# Substitutions in a minibinder against a ferritin/DPS domain protein

The binder covers a patch of the target, a ferritin/DPS domain-containing protein, made of one face of a helix, a short helical segment nearby and the loops flanking that segment. Small hydrophobic side chains lie here among glycines, polar groups and acidic residues.

Target sequence: MYVVKSPLSDADLKTVSEALQGALVDLVDLALVAKQIHWNVVGPRFRSVHLQLDELVGTARTHSDTVAERASALGVSPDGRAATVAVGSGIDVTPEGWVDDTTAVQTVVDALGAVIGRMRERIAASGEPDPVSQDIFIQITADLEKQHWMFQAENG

Starting minibinder, 66 residues: GPLSPAEIEREFEALRAEIRRAVAASSGEKGRRLRRVLEAGEAVMDHRLPSQLSLRKLRLFFERAQ

The two are predicted to dock like this:
């Protein structure tokens, strides 16, 4: 069986692969949470929240692909399976059913905050072992913090 | 209160063992649901991802599967 060989030491690879896998499950779950709310939001701000949530879905999906492919490029098999995502992600269980626009925005703000906090830990952990992965985490975090601000402004 | 990382790991392992026993004692649709929960717990541990939240979520999913 052929596998890609990593340029990193075993210890650095362990640190970076754990960060990449954690980011993957967080981003896949973020897209699921955003899409669930996108389908279920109601209220006076429906259109703005509905459309902004789909932009977040697109961003989260693009970033999850980047993270998964970085793991593959380092010779580590990424695991994005639904069960792994559900238990492993840093996002709390989202409410089911219809959700009013104010609650929808707060739920997304909380989910983004949780993912961003974990991403900033990964930025700190990855700098010495793999600056290339750190750069990926920095770019993702900047995009998520932009979305975080935009959703907070919806409740303003 | 918050659990230490060592306590989280111990509790996560204990919960996985409980789920394995439930899988062994089950069949049909219930067995399929429980095997999915077990797979999730094993994957999270294999990836070194357990947190207090993942422990709470695994316990919830186990309860729902029974």
């Amino acid at each position: 069986m052929y596998v890609v060989k990593s340029p990193l030491s075993d210890a650095d690879l362990k640190t970076v692969s754990e960060a990449l896998q954690g980011a993957l499950v967080d981003l896949v779950d973020l897209a699921l949470v955003a899409k669930q709310i996108h389908w279920n939001v109601v209220g006076p701000r429906f259109r703005s929240v509905h459309l902004q949530l789909d932009e977040l879905v697109g961003t989260a999906r693009t970033h999850s692909d980047t993270v998964a492919e970085r793991a593959s490029a380092l010779g580590v098999s990424p695991d994005g399976r639904a069960a792994t995502v559900a238990v492993g992600s840093g996002i709390d269980v989202t409410p089911e059913g219809w959700v009013d626009d104010t609650t929808a925005v707060q739920t997304v703000v909380d989910a983004l905050g949780a993912v961003i906090g974990r991403m900033r830990e990964r930025i700190a952990a990855s700098g010495e072992p793999d600056p290339v992965s750190q750069d990926i985490f920095i770019q993702i975090t900047a995009d998520l913090e932009k979305q975080h601000w935009m959703f907070q402004a919806e409740n303003g | 209160g918050p659990l230490s990382p060592a306590e989280i790991e111990r509790e996560f392992e204990a919960l996985r063992a409980e789920i394995r026993r439930a899988v062994a004692a089950s069949s049909g649709e219930k067995g399929r649901r429980l095997r999915r929960v077990l797979e999730a717990g094993e994957a999270v541990m294999d990836h070194r991802l357990p947190s207090q939240l993942s422990l709470r979520k695994l316990r919830l999913f186990f309860e729902r599967a029974q």

All structures here, and all gains, losses and ties in binding, are computed estimates rather than measurements. Each mutant is made from the best design so far and compared with it.

## Mutant 1: Lys57Asn and Phe61Trp

Provided Lys57Asn and Phe61Trp are present, the binder's hold is predicted to loosen greatly. In binder helix 3, Lys57 hydrogen-bonds to the target backbone at Ala86, Ser89 and Ile91, while Phe61 rests against target Ala86 and Val87. The mutant cannot be placed reliably on the target. Asparagine may be too short or tryptophan too bulky, but their effects cannot be separated. The starting design stays.

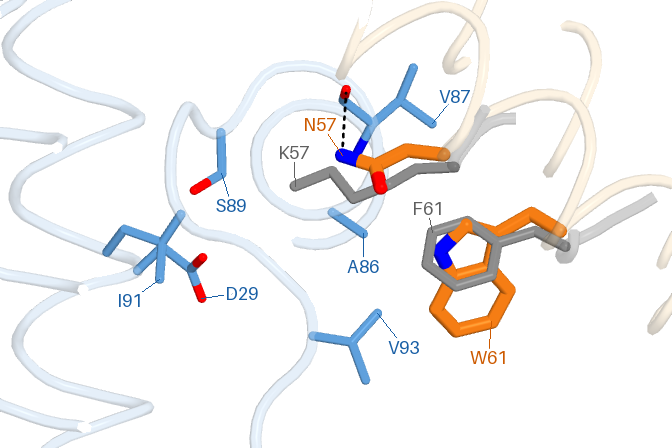
Lys57Asn and Phe61Trp, with old side chains in gray, new ones in orange and target residues, including Ala86, Val87 and Ser89, in blue. These views use one predicted model apiece and draw its polar contacts as dashes; some don't hold up in repeat predictions, and the text doesn't count them.

## Mutant 2: Arg56Asp

Computed for Arg56Asp: weaker binding to the target. Arg56, in binder helix 3, forms a salt bridge with target Asp92, whereas aspartate finds no lasting partner. The likely cost is the lost charge pair, perhaps compounded by repulsion between the carboxylates. Arg56 is retained.

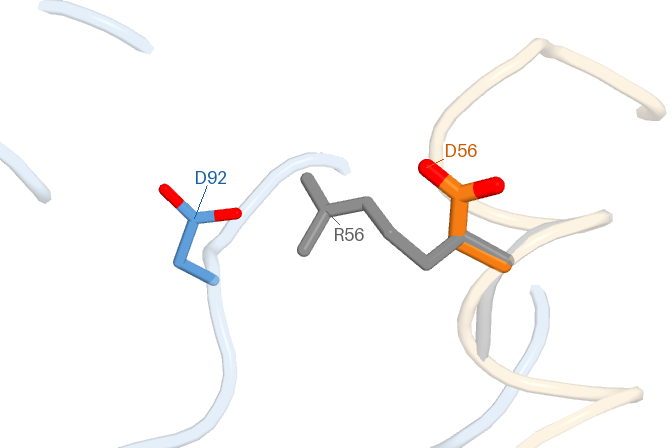
Arg56Asp beside target Asp92.

## Mutant 3: Arg48Gly

The Arg48Gly mutant shows improved predicted binding. In the binder loop between helices 2 and 3, Arg48 lies against target Glu18, which glycine only grazes. Less contact does not itself explain a gain, though glycine's backbone freedom may let the loop turn more easily. Arg48Gly is carried forward.

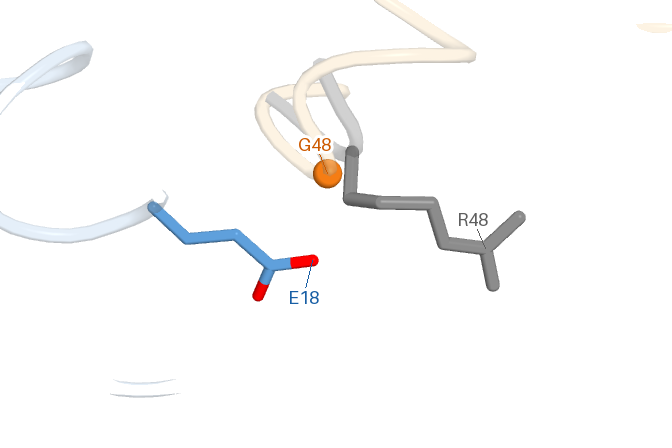
Arg48Gly beside target Glu18.

## Mutant 4: Met45Arg

The binder with Met45Arg is a weaker predicted hit than the best design so far. Neither side chain at this helix 2 position keeps in contact with the target, so the contacts leave the loss unexplained. Met45 stays.

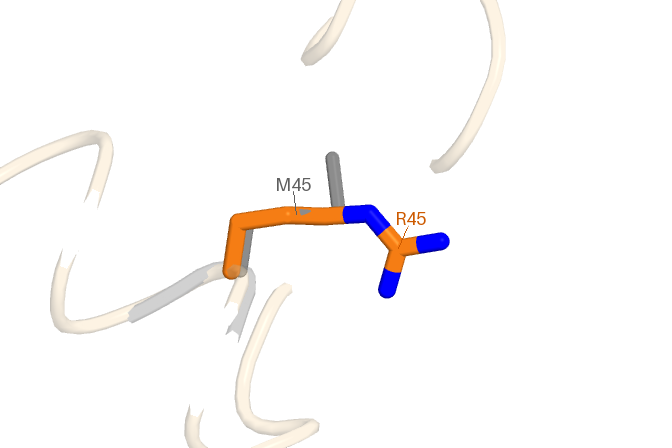
Met45Arg, with no target residue near enough to draw.

## Mutant 5: Pro2Glu

With Pro2Glu present, the binder's hold is expected to stay about the same. The position lies in the binder's N-terminal loop, where neither proline nor glutamate engages the target, consistent with a neutral result. The substitution is not kept.

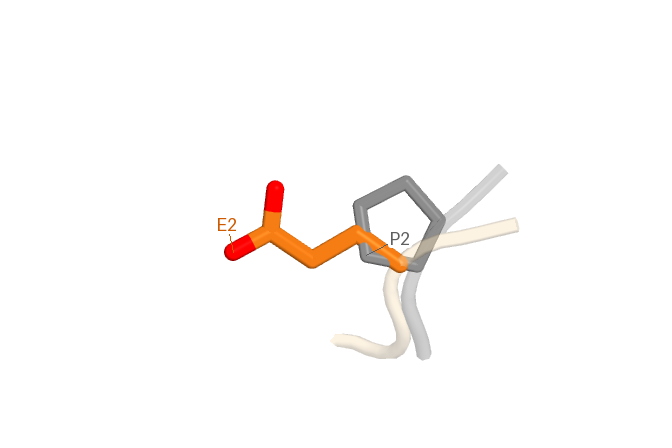
Pro2Glu, with no target residue within drawing range.

## Mutant 6: Ser54Thr and Lys57Leu

Computed for Ser54Thr with Lys57Leu: much weaker binding. Both sit in binder helix 3, where Ser54 meets target Val87 and Lys57 bonds to the target backbone. No dependable bound arrangement emerges. Leucine's side chain cannot donate hydrogen bonds, and threonine's extra methyl could crowd Val87, so either may contribute. Both are dropped.

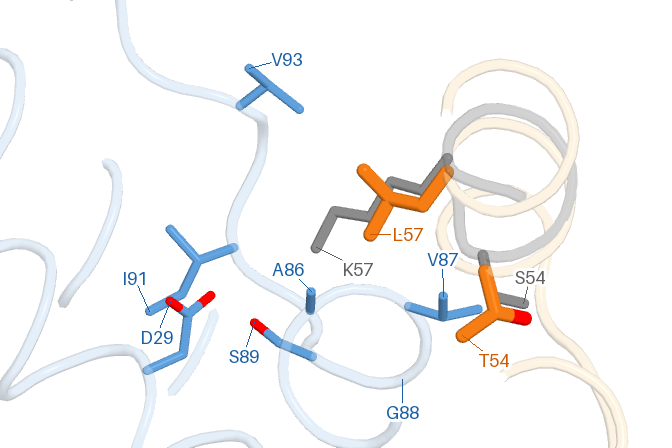
Ser54Thr and Lys57Leu laid onto the earlier design's pose, near target residues including Ala86, Val87, Ser89 and Ile91.

## Mutant 7: Leu53Ile

The Leu53Ile mutant shows improved binding in the model. Leu53, in binder helix 3, lies along target Gly90, Ile91 and Asp92, and isoleucine keeps only the Gly90 and Asp92 contacts. Branching closer to the backbone may suit this target loop, but no new contact accounts for the gain. Leu53Ile joins Arg48Gly in the best design so far.

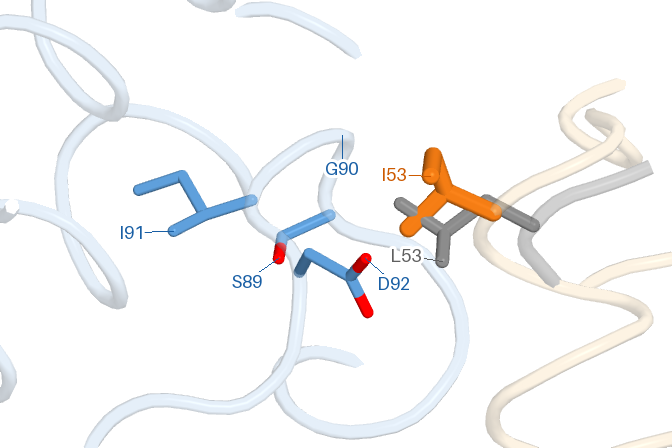
Leu53Ile against target Ser89, Gly90, Ile91 and Asp92.

## Mutant 8: Ser27Pro

The binder with Ser27Pro is predicted to be comparable to the best design so far. Position 27 is in a binder loop and has no persistent target contact before or after. Proline restricts the backbone, but any stiffening brings no evident benefit, and the mutant is set aside.

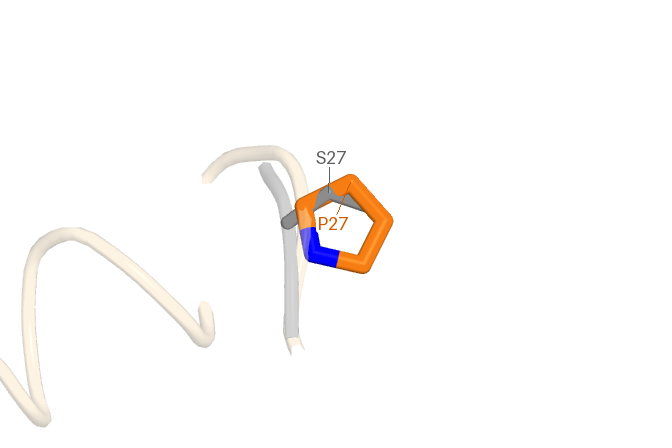
Ser27Pro, with no target residue close enough to show.

## Mutant 9: Ser27Pro and Pro50Met

Provided Ser27Pro and Pro50Met are both present, the binder's hold is predicted to tighten. Neither loop position engages the target, before or after. Elsewhere, binder Val44 gains contact with target Thr84, binder Ser54 gains a hydrogen bond to the target Val87 backbone, and binder Ala40 loses its Val87 contact.

Since Ser27Pro alone is neutral, the gain appears to need Pro50Met, by itself or together with Pro27. Removing a proline between helices 2 and 3 may let them settle differently on the target. Both substitutions are carried forward.

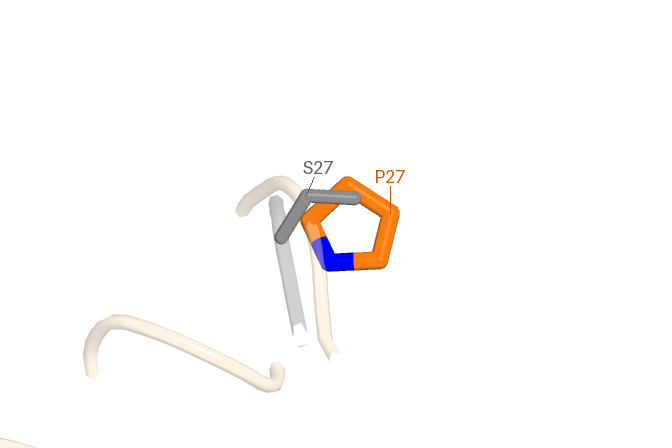
The Ser27Pro site of the double mutant, with no target residue near enough to draw.

## Mutant 10: Ala43Gly and Leu49Arg

Computed for Ala43Gly with Leu49Arg: far weaker binding. Ala43, in binder helix 2, only brushes target Asp79, Arg81 and Thr84, while Leu49, in the following loop, covers target Gln21 and Gly22. The mutant's placement is too uncertain to assign contacts. Glycine may destabilize the helix, and arginine may put charge where a nonpolar group fits better. Neither is tested alone, and neither is kept.

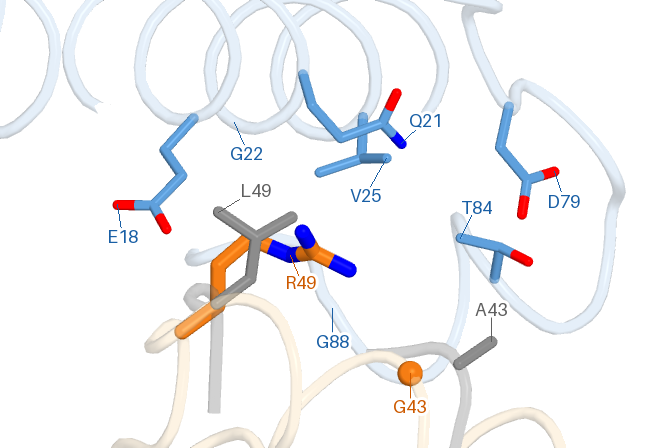
Ala43Gly and Leu49Arg among target residues including Gln21, Gly22, Asp79 and Thr84.

## Mutant 11: Lys57Arg

The Lys57Arg mutant shows sharply reduced predicted binding. From binder helix 3, arginine still bonds to the backbone of target Ala86, Ser89 and Ile91, but it lacks lysine's bond to the Ser89 side chain and its contact with target Val93. Positive charge thus seems insufficient, and the broad guanidinium group may fit less well than a compact ammonium tip. Lys57 stays.

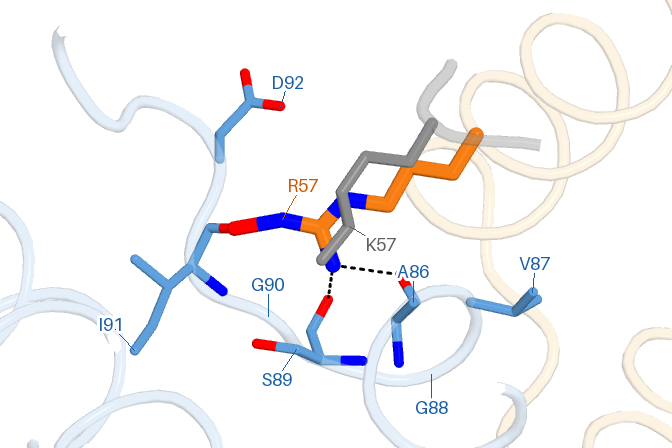
Lys57Arg beside the target stretch from Ala86 to Asp92.

## Mutant 12: His47Ser and Ser54Ala

The binder with His47Ser and Ser54Ala is a much weaker predicted hit than the best design so far. His47, ending binder helix 2, lies against target Gln21 and Asp79 and hydrogen-bonds to the latter, while serine merely skims target Glu18 and Gln21. In helix 3, Ala54 still touches target Val87 but has no hydroxyl for its backbone. Either lost bond could matter, and both substitutions are discarded.

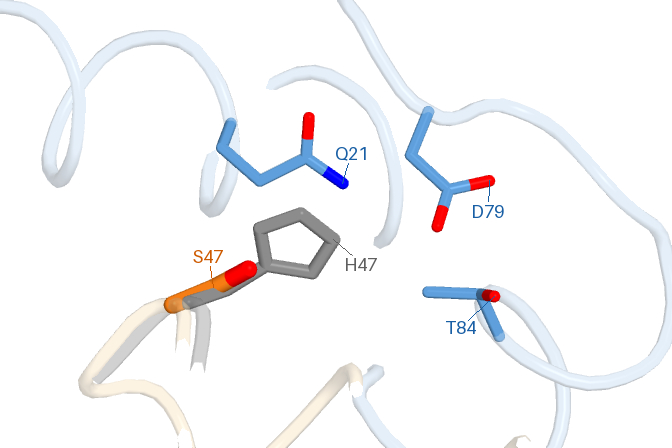
His47Ser with target Gln21, Asp79 and Thr84.

## Mutant 13: Val44Leu

With Val44Leu present, the binder's hold is expected to loosen greatly. Val44, in binder helix 2, nestles against target Thr84, Val87 and Gly88, and leucine loses the Thr84 contact. Binder Ser54 also loses its bond and packing with Val87, and binder Lys57 parts from target Val93. The longer side chain plausibly wedges helix 3 away from the surface. Val44 is retained.

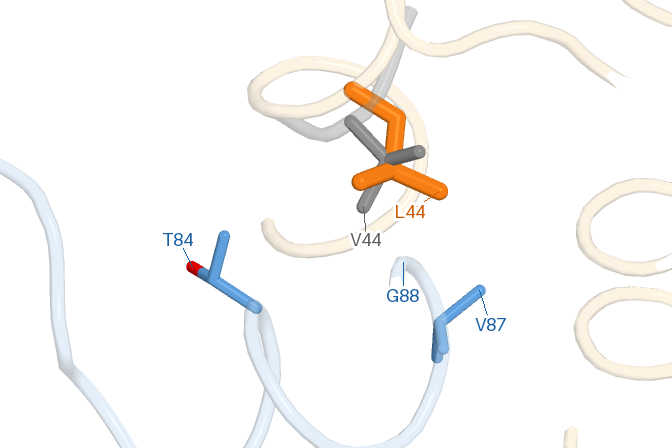
Val44Leu against target Thr84, Val87 and Gly88.

## Mutant 14: Ile53Leu

Computed for Ile53Leu: essentially unaltered binding. In this background, Ile53 in binder helix 3 touches only target Gly90. Restoring leucine adds contact with target Asp92, while binder Lys57 loses its bond to the target Ser89 side chain. These changes may offset each other, and isoleucine's earlier advantage appears to depend on context. Ile53 stays.

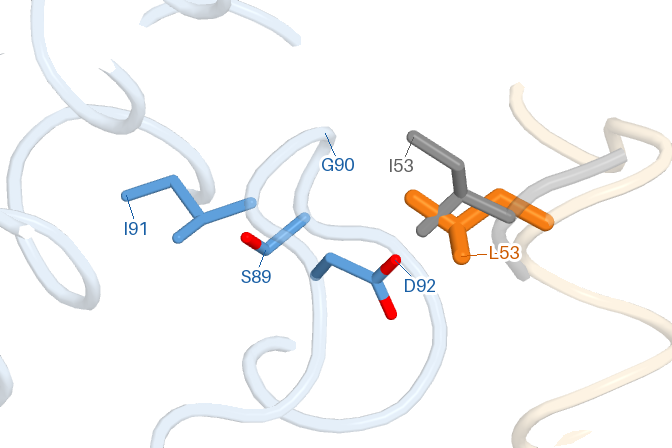
Ile53Leu beside the target loop from Ser89 to Asp92.

## Mutant 15: Leu49Pro

The Leu49Pro mutant shows reduced binding in the model. Leucine reaches from the binder loop to target Gln21 and Gly22, whereas proline makes only glancing contact with target Glu18. Binder Ser54 gains a hydrogen bond to the target Gly88 backbone, apparently too little to repay the lost packing or a constrained loop. Leu49 is kept.

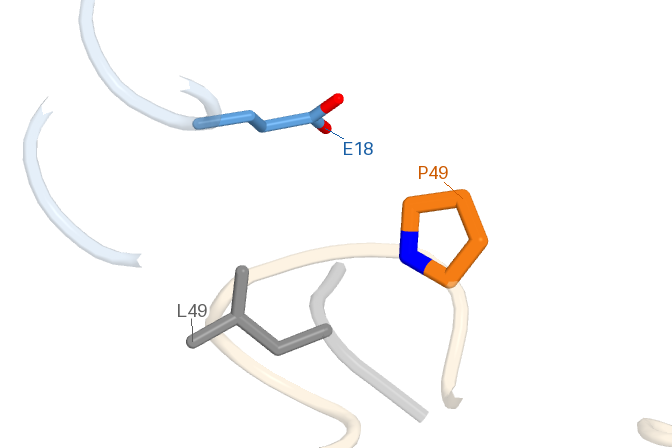
Leu49Pro near target Glu18, with the old binder laid onto the new pose.

## Mutant 16: Ala40Met

The binder with Ala40Met is predicted to be weaker than the best design so far. Ala40, in binder helix 2, meets target Ala83. Methionine extends to target Val87 as well, but binder Lys57 loses contact with target Val93. The extra bulk may disturb the seating of neighboring residues, and Ala40 stays.

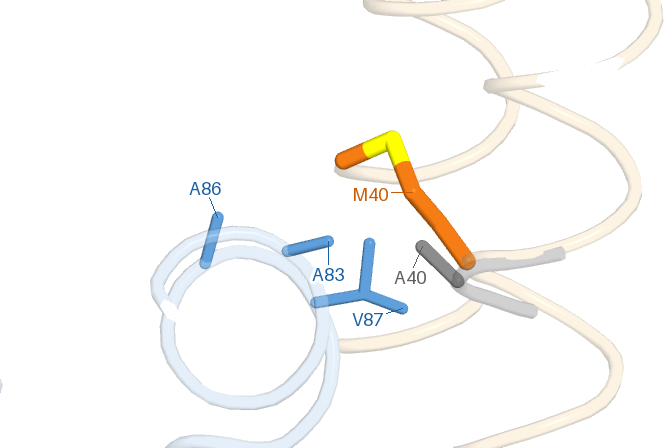
Ala40Met with target Ala83, Ala86 and Val87.

## Mutant 17: Lys57Val

Provided Lys57Val is present, the binder's hold is predicted to loosen greatly. Valine at this helix 3 position touches target Val87 but makes none of lysine's hydrogen bonds. Binder Val44 loses target Thr84 and binder Ser54 its bond to Val87, although binder Leu49 picks up target Val25. A short nonpolar group seems unable to replace lysine's reach and polar tip. Lys57 is retained.

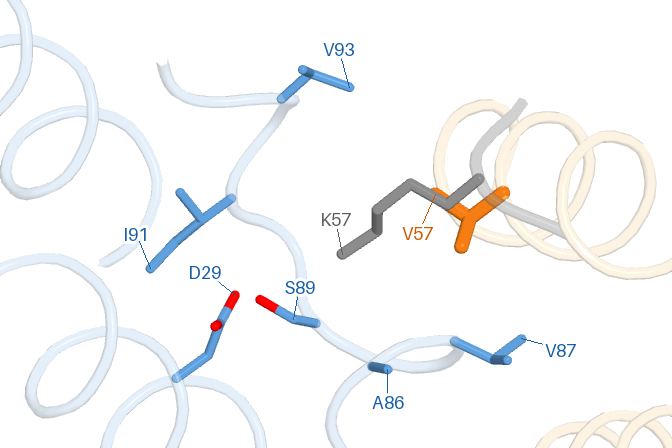
Lys57Val among target residues including Ala86, Val87, Ser89, Ile91 and Val93.

## Mutant 18: Ser54Tyr

Computed for Ser54Tyr: much weaker binding. Ser54, in binder helix 3, sits against target Val87 and bonds to its backbone, but the mutant yields no trustworthy complex. Tyrosine also carries a hydroxyl, though on a large ring that probably cannot fit so close to the target. Ser54 stays.

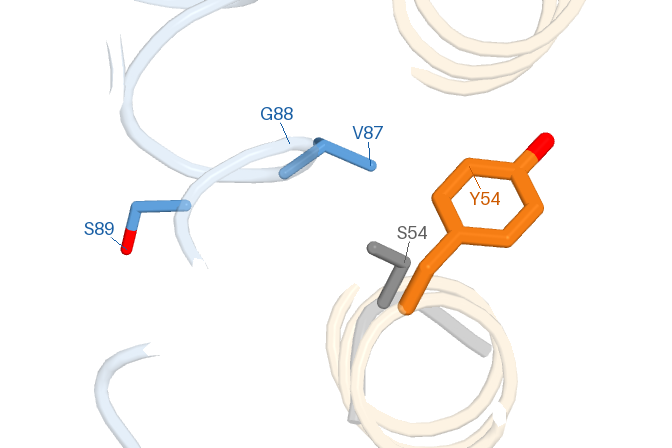
Ser54Tyr beside target Val87, Gly88 and Ser89.

## The design with Ser27Pro, Arg48Gly, Pro50Met and Leu53Ile

The best design overall is mutant 9. It is predicted to bind far better than the starting design, and its interface is modelled with confidence.

Final sequence: GPLSPAEIEREFEALRAEIRRAVAASPGEKGRRLRRVLEAGEAVMDHGLMSQISLRKLRLFFERAQ

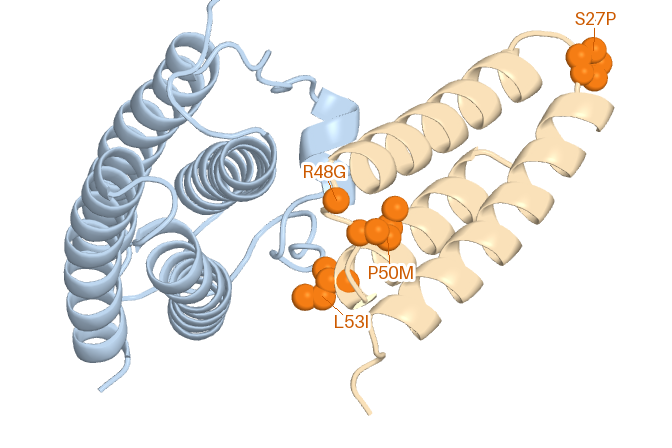
The whole final complex, with the target in pale blue, the binder in pale orange and side chains that differ from the start as orange spheres.

## What this target wants from a binder

The predictions favor a binder that surrounds target Val87 and hydrogen-bonds to the backbone around it. Binder position 57 calls for lysine, which reaches the backbone of target Ala86, Ser89 and Ile91. Every mutant replacing it fares far worse, even with arginine. Binder Val44, Ser54, Leu58 and Phe61 enclose Val87, although Leu58 is never varied and Phe61 never alone. Compact side chains are favored where the fit looks close: alanine at 40, valine at 44 and serine at 54.

Around this center, the predictions favor binder Arg56 opposite target Asp92, and a hydrophobic Leu49 over target Gln21 and Gly22. Binder His47 bonds to target Asp79 and looks worth keeping, though its contribution is not isolated. Isoleucine or leucine serves at binder position 53, over target Gly90. In the binder's connecting loop, Gly48 and Met50 (the latter tested only with Pro27) accompany gains despite little or no target contact, which suggests that loop freedom helps seat the helices.

The predictions argue against added bulk at binder positions 40, 44 and 54, negative charge at 56, proline at 49 and, for reasons the contacts do not reveal, arginine at 45.